Engineer: The target is a YdhG-like domain-containing protein from an unclassified Arcobacter.

Target sequence: MQYDIDINGPYKELFLYVRELLISFEDMSEKRTSHITSFHCEGSGICYIKTHDTGLTIAMFKGAYLKDEHTLFSGLGKTIRHMYMANKKDIKKDILLEYFQNAIVYNIEKEEKKLMAKLYKKNKVSY

Starting nanobody, numbered sequentially: QVQLVESGGGLVQAGGSLRLSCAASRRGYYFYVMAWFRQAPGKEREFVAKIEKFTGSTTYGDSVKGRFTISRDNAEYLVYLQMDSLKPEDTAVYYCAANYYKPYGTDESSFSYWGQGTQVTVSS

Predicted complex (target, then binder):
């Protein structure tokens, strides 16, 4: 599991720190694979985290749709944006929590829009 | 939909104290900010206090600074307004307000969710 690599490498303390912030959110679930450690909330993905030889990457699955108020995002993917940390001081704790919560709120609002659209369509065709 | 319900209003003599509560439904856990506003008869709605979820940062209107204290419950579904040294000028309907996103100030347009209000009356 990639998790075992991350907790046994030179950035294990940074990995565990960010992991603790993520699991502090109510209903946050963690999935571990051979490639990533990912986090899910409100029926959809939030991010994954992974260490490298120079630090920690936080990959926000819906990053392209989130406001990047603190100019932390990089990457050219269709939806995913990345944040990078080499130590805990690179991004303030409350800024990390703000970014994670904005991703959760995005999932909540997207699901609410889908449900309202289904209810409207159902009422329109019902006899 | 998230709902906000205020309680704790009533009649109190000048110099007295009162504690208002605002309960949010389950989705209120994700509010970035919760706040209190008030509206006296014939006046515009006025900002009273706000508290941010992650920093715990509080902001107060000038007329209540030093007398009122906003706080959050550990369960994160509740916000309180402790009102001390009450004056007749504090008589108003008090509204709980909230937003999922960081507000750009204390203007009421920065808050998307509102309670129905609770009456506070301070007698001379």
């Amino acid at each position: 599991m990639q998790y075992d690599i991350d907790i046994n490498g030179p950035y294990k303390e940074l990995f565990l720190y960010v992991r603790e912030l993520l699991i502090s959110f109510e209903d946050m679930s963690e999935k571990r694979t051979s490639h990533i450690t990912s986090f899910h909330c409100e029926g959809s993905g939030i991010c994954y985290i992974k260490t490298h030889d120079t630090g920690l990457t936080i990959a926000m699955f819906k990053g392209a749709y989130l406001k990047d108020e603190h100019t932390l995002f990089s990457g050219l993917g269709k939806t995913i944006r990345h944040m990078y940390m080499a130590n805990k001081k690179d991004i303030k704790k409350d800024i990390l929590l703000e970014y994670f919560q904005n991703a959760i709120v995005y999932n909540i609002e997207k699901e609410e829009k889908k449900l309202m659209a289904k209810l409207y369509k159902k009422n329109k065709v019902s006899y | 939909q998230v709902q906000l319900v205020e309680s704790g209003g009533g009649l109190v003599q000048a110099g007295g104290s009162l504690r208002l509560s605002c309960a949010a439904s389950r989705r209120g856990y994700y509010f970035y900010v919760m706040a209190w506003f008030r509206q006296a008869p014939g006046k515009e709605r006025e900002f009273v206090a706000k508290i941010e979820k992650f920093t715990g940062s509080t902001t107060y209107g000038d007329s209540v600074k030093g007398r009122f204290t906003i706080s959050r419950d550990n369960a994160e579904y509740l916000v309180y307004l402790q009102m001390d040294s009450l004056k007749p000028e504090d008589t108003a309907v008090y509204y709980c307000a909230a937003n999922y996103y960081k507000p750009y100030g204390t203007d009421e347009s920065s808050f998307s969710y509102w309670g129905q209000g609770t009456q506070v009356t301070v007698s001379s």

Analyst: Every structure and binding outcome here is computed, not measured.

Engineer: In the nanobody's CDR3, Tyr100 and Tyr101 rest on target Val105, and Tyr101 hydrogen-bonds to Glu109. What about tyrosine 100 to arginine with tyrosine 101 to tryptophan?

Analyst: The pair is predicted to weaken binding greatly. No reliable pose emerges, so contacts cannot explain why.

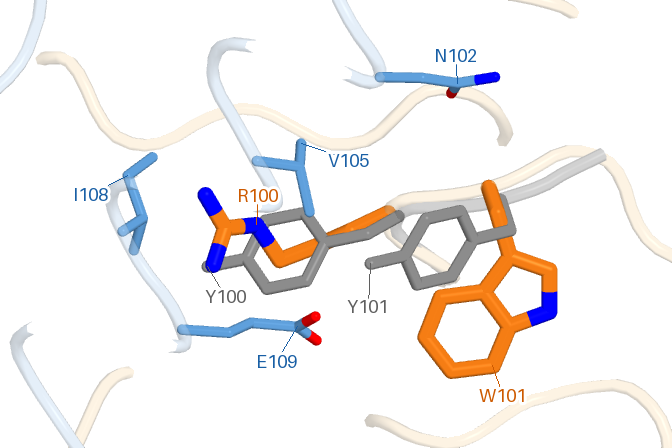
Tyrosine 100 to arginine and tyrosine 101 to tryptophan, overlaid on the earlier pose near target Val105 and Glu109, with old side chains gray, new ones orange and target residues blue. Only one of the repeated predictions is pictured each time, with dashes for its possible hydrogen bonds; some don't hold up in repeat predictions, and the text doesn't count them.

Engineer: Suppose tyrosine 100 to arginine comes with tyrosine 29 to arginine and asparagine 99 to aspartate. Tyr29, in CDR1, lies against target Glu26, while Asn99 has no lasting contact.

Analyst: This is a better predicted binder and becomes the baseline. Arg29 forms salt bridges with target Glu26, Asp27 and Glu42, and Arg100 with Glu109 and Glu112. Asp99 stays unengaged, and binder Arg27 loses two partners. Matching these acidic patches probably helps, though no single change can be credited.

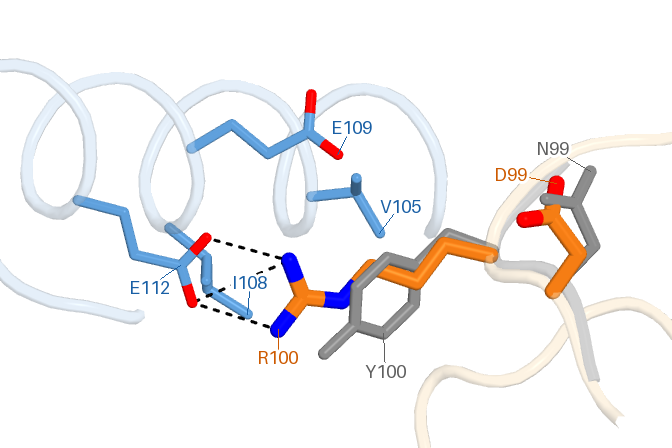
Tyrosine 100 to arginine and asparagine 99 to aspartate, with target Val105, Glu109 and Glu112.

Engineer: How about arginine 26 to tyrosine, tyrosine 32 to arginine and tyrosine 101 to arginine? The old residues contact target Glu26 and Asp27, Glu98, and Val105 and Glu109, respectively.

Analyst: They are expected to reduce affinity sharply. Arg32 pairs with target Glu98 and Arg101 with Glu109, but Tyr26 disengages, position 101 leaves Val105, and Arg100 loses Glu109. The new salt bridges apparently cannot repay those losses.

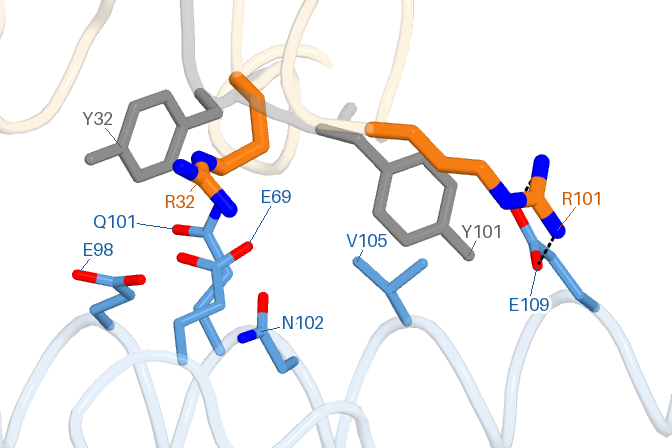
Tyrosines 32 and 101 to arginine, near target Glu98, Val105 and Glu109.

Engineer: And arginine 100 to tyrosine with tyrosine 101 to asparagine? Both old residues touch target Val105 and Glu109, and Arg100 also reaches Glu112.

Analyst: That is expected to hurt. Tyr100 meets target Val105 and Ile108 but cannot form salt bridges. Asn101 keeps the Glu109 hydrogen bond without covering Val105. Either loss could outweigh the contacts gained elsewhere.

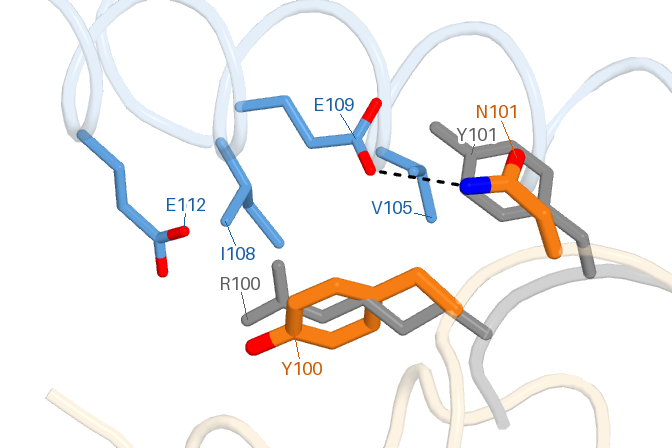
Arginine 100 to tyrosine and tyrosine 101 to asparagine, beside target Val105, Ile108, Glu109 and Glu112.

Engineer: Phe54, in CDR2, nestles among target Phe25, Asp94, Leu97, Glu98 and Gln101. What does phenylalanine 54 to serine do?

Analyst: It is predicted to diminish binding severely, leaving no trustworthy pose. Serine is probably too small and polar to fill this partly hydrophobic site.

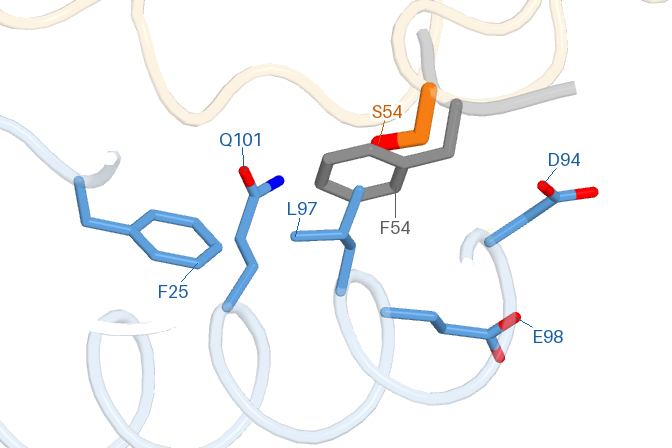
Phenylalanine 54 to serine, overlaid on the earlier pose near target Phe25, Leu97 and Gln101.

Engineer: Take tyrosine 101 to tryptophan with tyrosine 104 to lysine. Tyr101 contacts target Val105 and Glu109, while Tyr104 only grazes Lys67.

Analyst: The design is expected to enhance affinity, and both changes enter the baseline. Trp101 keeps those contacts and adds target Asn102, while Lys104 finds no stable partner. The broader ring may cover the helix better. Arg100 and Trp101 fare badly together in the starting nanobody, so the surrounding changes seem to matter.

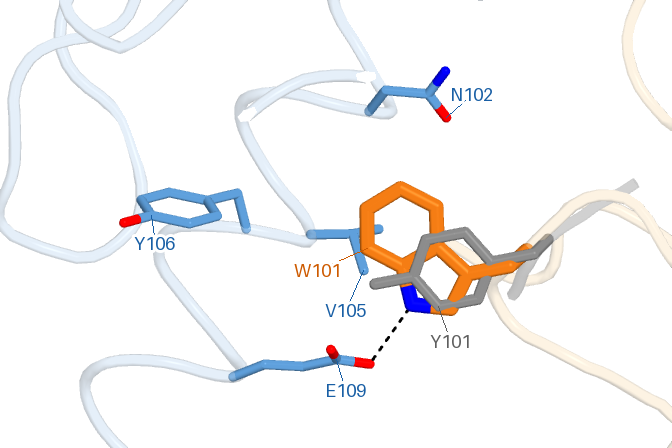
Tyrosine 101 to tryptophan, beside target Asn102, Val105 and Glu109.

Engineer: In CDR1, Arg26 pairs with target Glu26 and Asp27, and Tyr32 leans on and hydrogen-bonds to Glu98. What about arginine 26 to histidine and tyrosine 32 to alanine?

Analyst: Together they are predicted to strengthen binding, so both are kept. His26 hydrogen-bonds to target Glu26, and Ala32 just brushes Gln101. Binder Lys102 gains a salt bridge with Glu98, perhaps because removing the ring makes room.

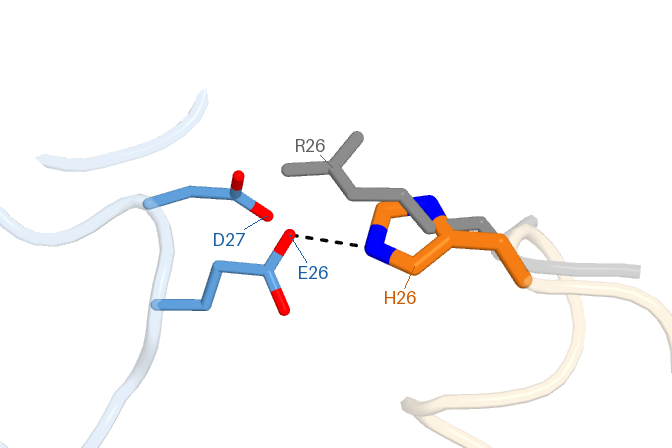
Arginine 26 to histidine, near target Glu26 and Asp27.

Engineer: Consider tyrosine 30 to aspartate and lysine 53 to glycine. Tyr30 sits against target Gln101, Ile104 and Ile108 and hydrogen-bonds to Asp27. Lys53, in CDR2, hydrogen-bonds to Gln101.

Analyst: That makes a far poorer predicted binder, with no dependable pose. Aspartate likely suits neither the isoleucines nor the nearby acids, and glycine has no side chain to reach Gln101.

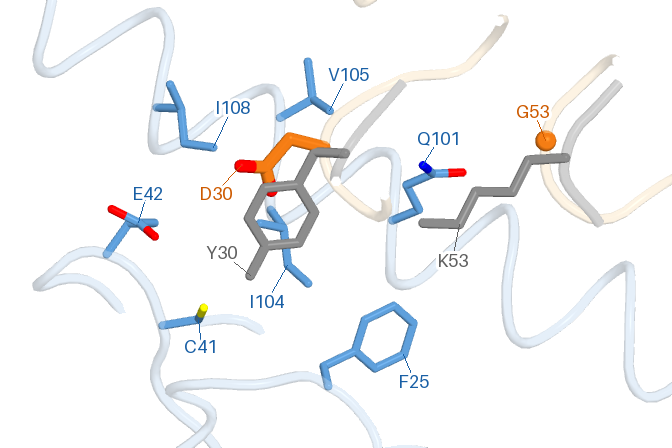
Tyrosine 30 to aspartate and lysine 53 to glycine, near target Gln101, Ile104 and Ile108.

Engineer: What if that same tyrosine 30 goes to arginine, with phenylalanine 31 to valine? Phe31 only skims target Gln101.

Analyst: The pair is expected to hurt badly. Arg30 still touches both target isoleucines and pairs with Glu42, and Val31's backbone bonds to Gln101. However, position 30 and Lys53 stop packing against Gln101, and Arg29 loses Asp27. Either aromatic ring may be missed.

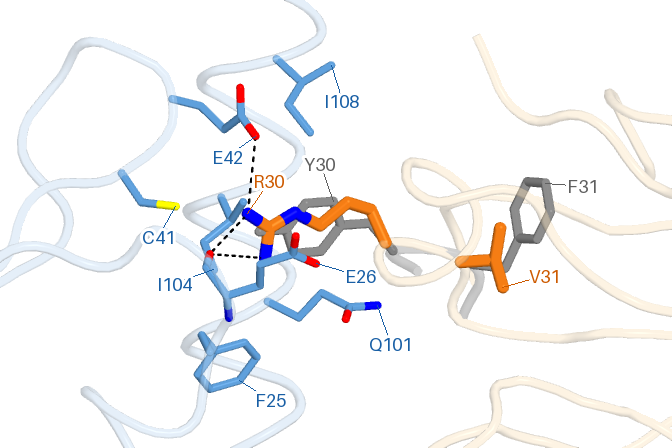
Tyrosine 30 to arginine and phenylalanine 31 to valine, with target Glu42, Gln101, Ile104 and Ile108.

Engineer: Back at the site around target Phe25 and Leu97, how does phenylalanine 54 to methionine fare?

Analyst: It is expected to reduce affinity substantially. Met54 retains most partners but loses target Asp94, and binder Lys53 no longer packs against Gln101. Given serine's result too, the site seems to need a flat, rigid ring.

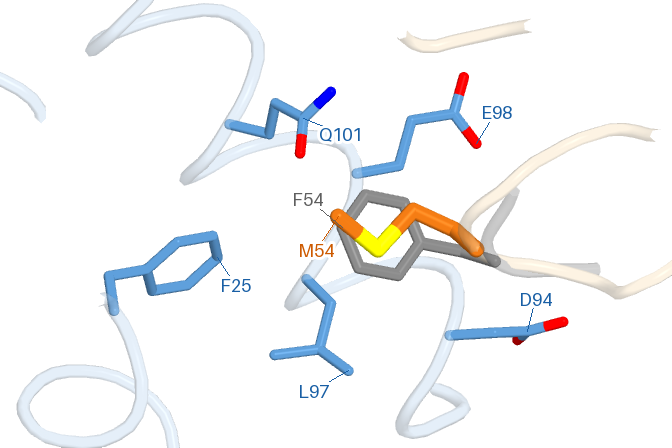
Phenylalanine 54 to methionine, among target Phe25, Asp94, Leu97, Glu98 and Gln101.

Engineer: And arginine 29 to asparagine with tyrosine 30 to leucine? Arg29 pairs with target Asp27 and Glu42, while Tyr30 spans Gln101, Ile104 and Ile108.

Analyst: Those are predicted to weaken binding. Asn29 loses both salt bridges, Leu30 keeps target Gln101 but misses the isoleucines, and His26 loses its hydrogen bond. Both charge and reach plausibly matter.

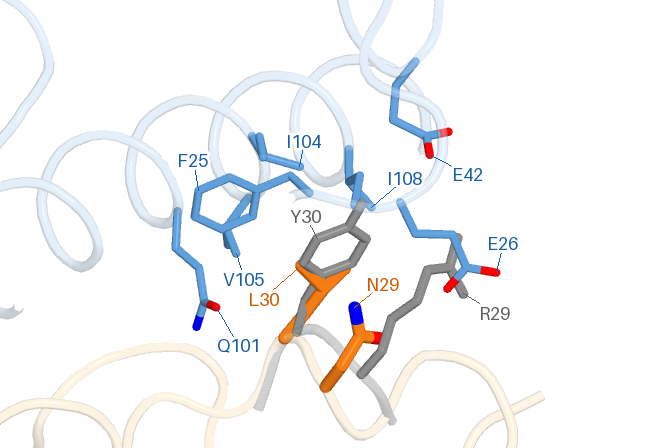
Arginine 29 to asparagine and tyrosine 30 to leucine, near target Glu42, Gln101, Ile104 and Ile108.

Engineer: Thr55, in CDR2, makes only glancing contact with target Asp94. What about threonine 55 to isoleucine?

Analyst: This change is predicted to boost binding and joins the baseline. Ile55 lightly touches target His70, Asp94, Ile95 and Glu98. Extra nonpolar surface may help, though such faint contacts explain little.

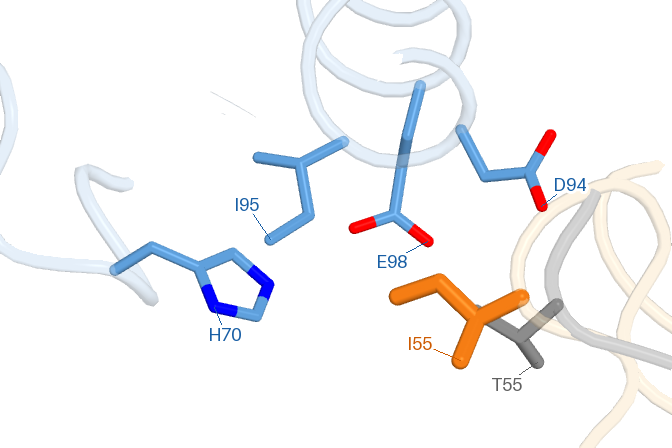
Threonine 55 to isoleucine, near target His70, Asp94, Ile95 and Glu98.

Engineer: Ala32 brushes target Gln101, and Lys53 hydrogen-bonds to it. How do alanine 32 to leucine and lysine 53 to aspartate do?

Analyst: They are predicted to diminish binding heavily, and no convincing pose remains. Aspartate may be repelled by target Glu98, or leucine may crowd binder Lys102.

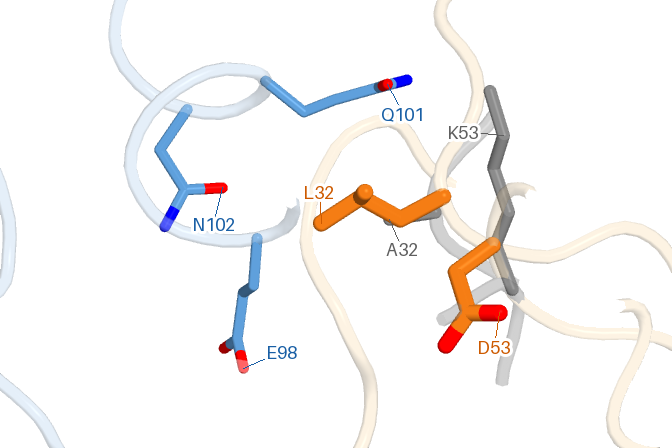
Alanine 32 to leucine and lysine 53 to aspartate, near target Glu98, Gln101 and Asn102.

Engineer: Take arginine 100 to tyrosine and tryptophan 101 to tyrosine. Arg100 contacts target Val105 and Glu112, while Trp101 covers Asn102, Val105 and Glu109.

Analyst: The result is a much poorer predicted binder. The tyrosines keep target Val105 and Glu109, but the Glu112 salt bridge, the Asn102 contact and Phe31's backbone bond to Gln101 disappear. Those losses probably account for it.

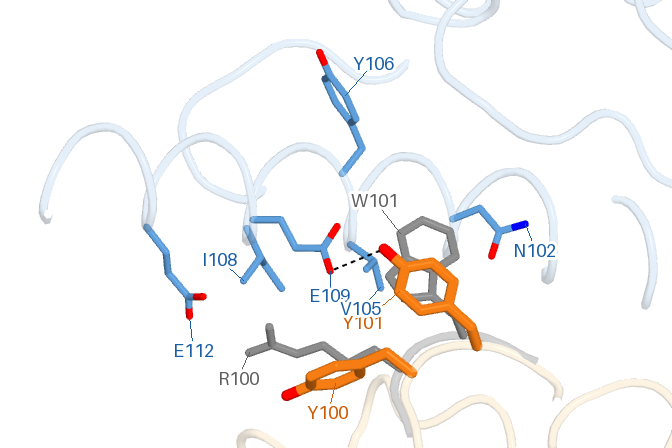
Arginine 100 and tryptophan 101 to tyrosine, beside target Asn102, Val105, Glu109 and Glu112.

Engineer: Phe31 bonds to target Gln101 through its backbone. What does phenylalanine 31 to arginine do?

Analyst: It is predicted to weaken binding drastically, with no credible pose. A backbone contact doesn't explain that, but the ring may support CDR1's shape.

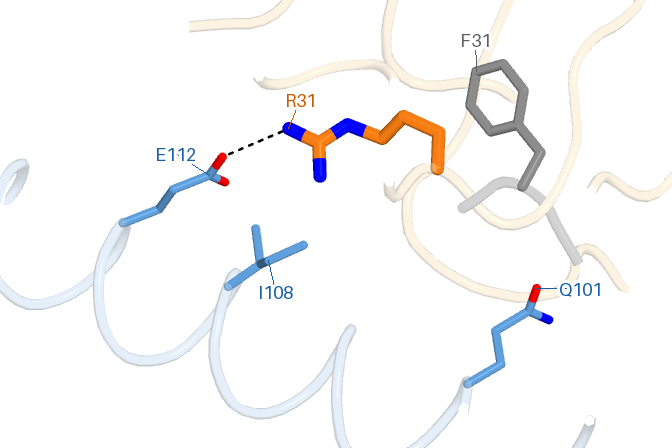
Phenylalanine 31 to arginine, near target Gln101, Ile108 and Glu112.

Engineer: Which design is best overall?

Analyst: The baseline carrying His26, Arg29, Ala32, Ile55, Asp99, Arg100, Trp101 and Lys104. It is a far better predicted binder than the start, with a confidently modelled interface.

Its sequence: QVQLVESGGGLVQAGGSLRLSCAASHRGRYFAVMAWFRQAPGKEREFVAKIEKFIGSTTYGDSVKGRFTISRDNAEYLVYLQMDSLKPEDTAVYYCAADRWKPKGTDESSFSYWGQGTQVTVSS

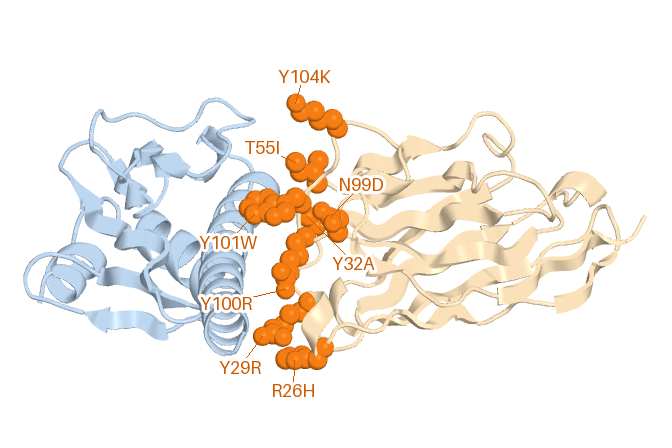
The final complex, with the target pale blue, the binder pale orange and changed side chains as orange spheres.

Engineer: What does this target want from a binder?

Analyst: The predictions favor aromatic rings along its helix: binder Phe54 against target Phe25 and Leu97, Tyr30 against Ile104 and Ile108, and Trp101 over Asn102 and Val105. Around these they favor positive side chains facing target acids: Arg29 at Asp27 and Glu42, Arg100 at Glu112, and Lys102 at Glu69 and Glu98. They also favor keeping binder Phe31 and Lys53 by target Gln101, with isoleucine at 55 and probably a small residue at 32.

They argue against replacing those rings, even with arginines that add salt bridges, and against aspartate at binder positions 30 or 53. Most changes come in groups, so the evidence is firmest at positions 31, 54 and 55, where single changes isolate the effect.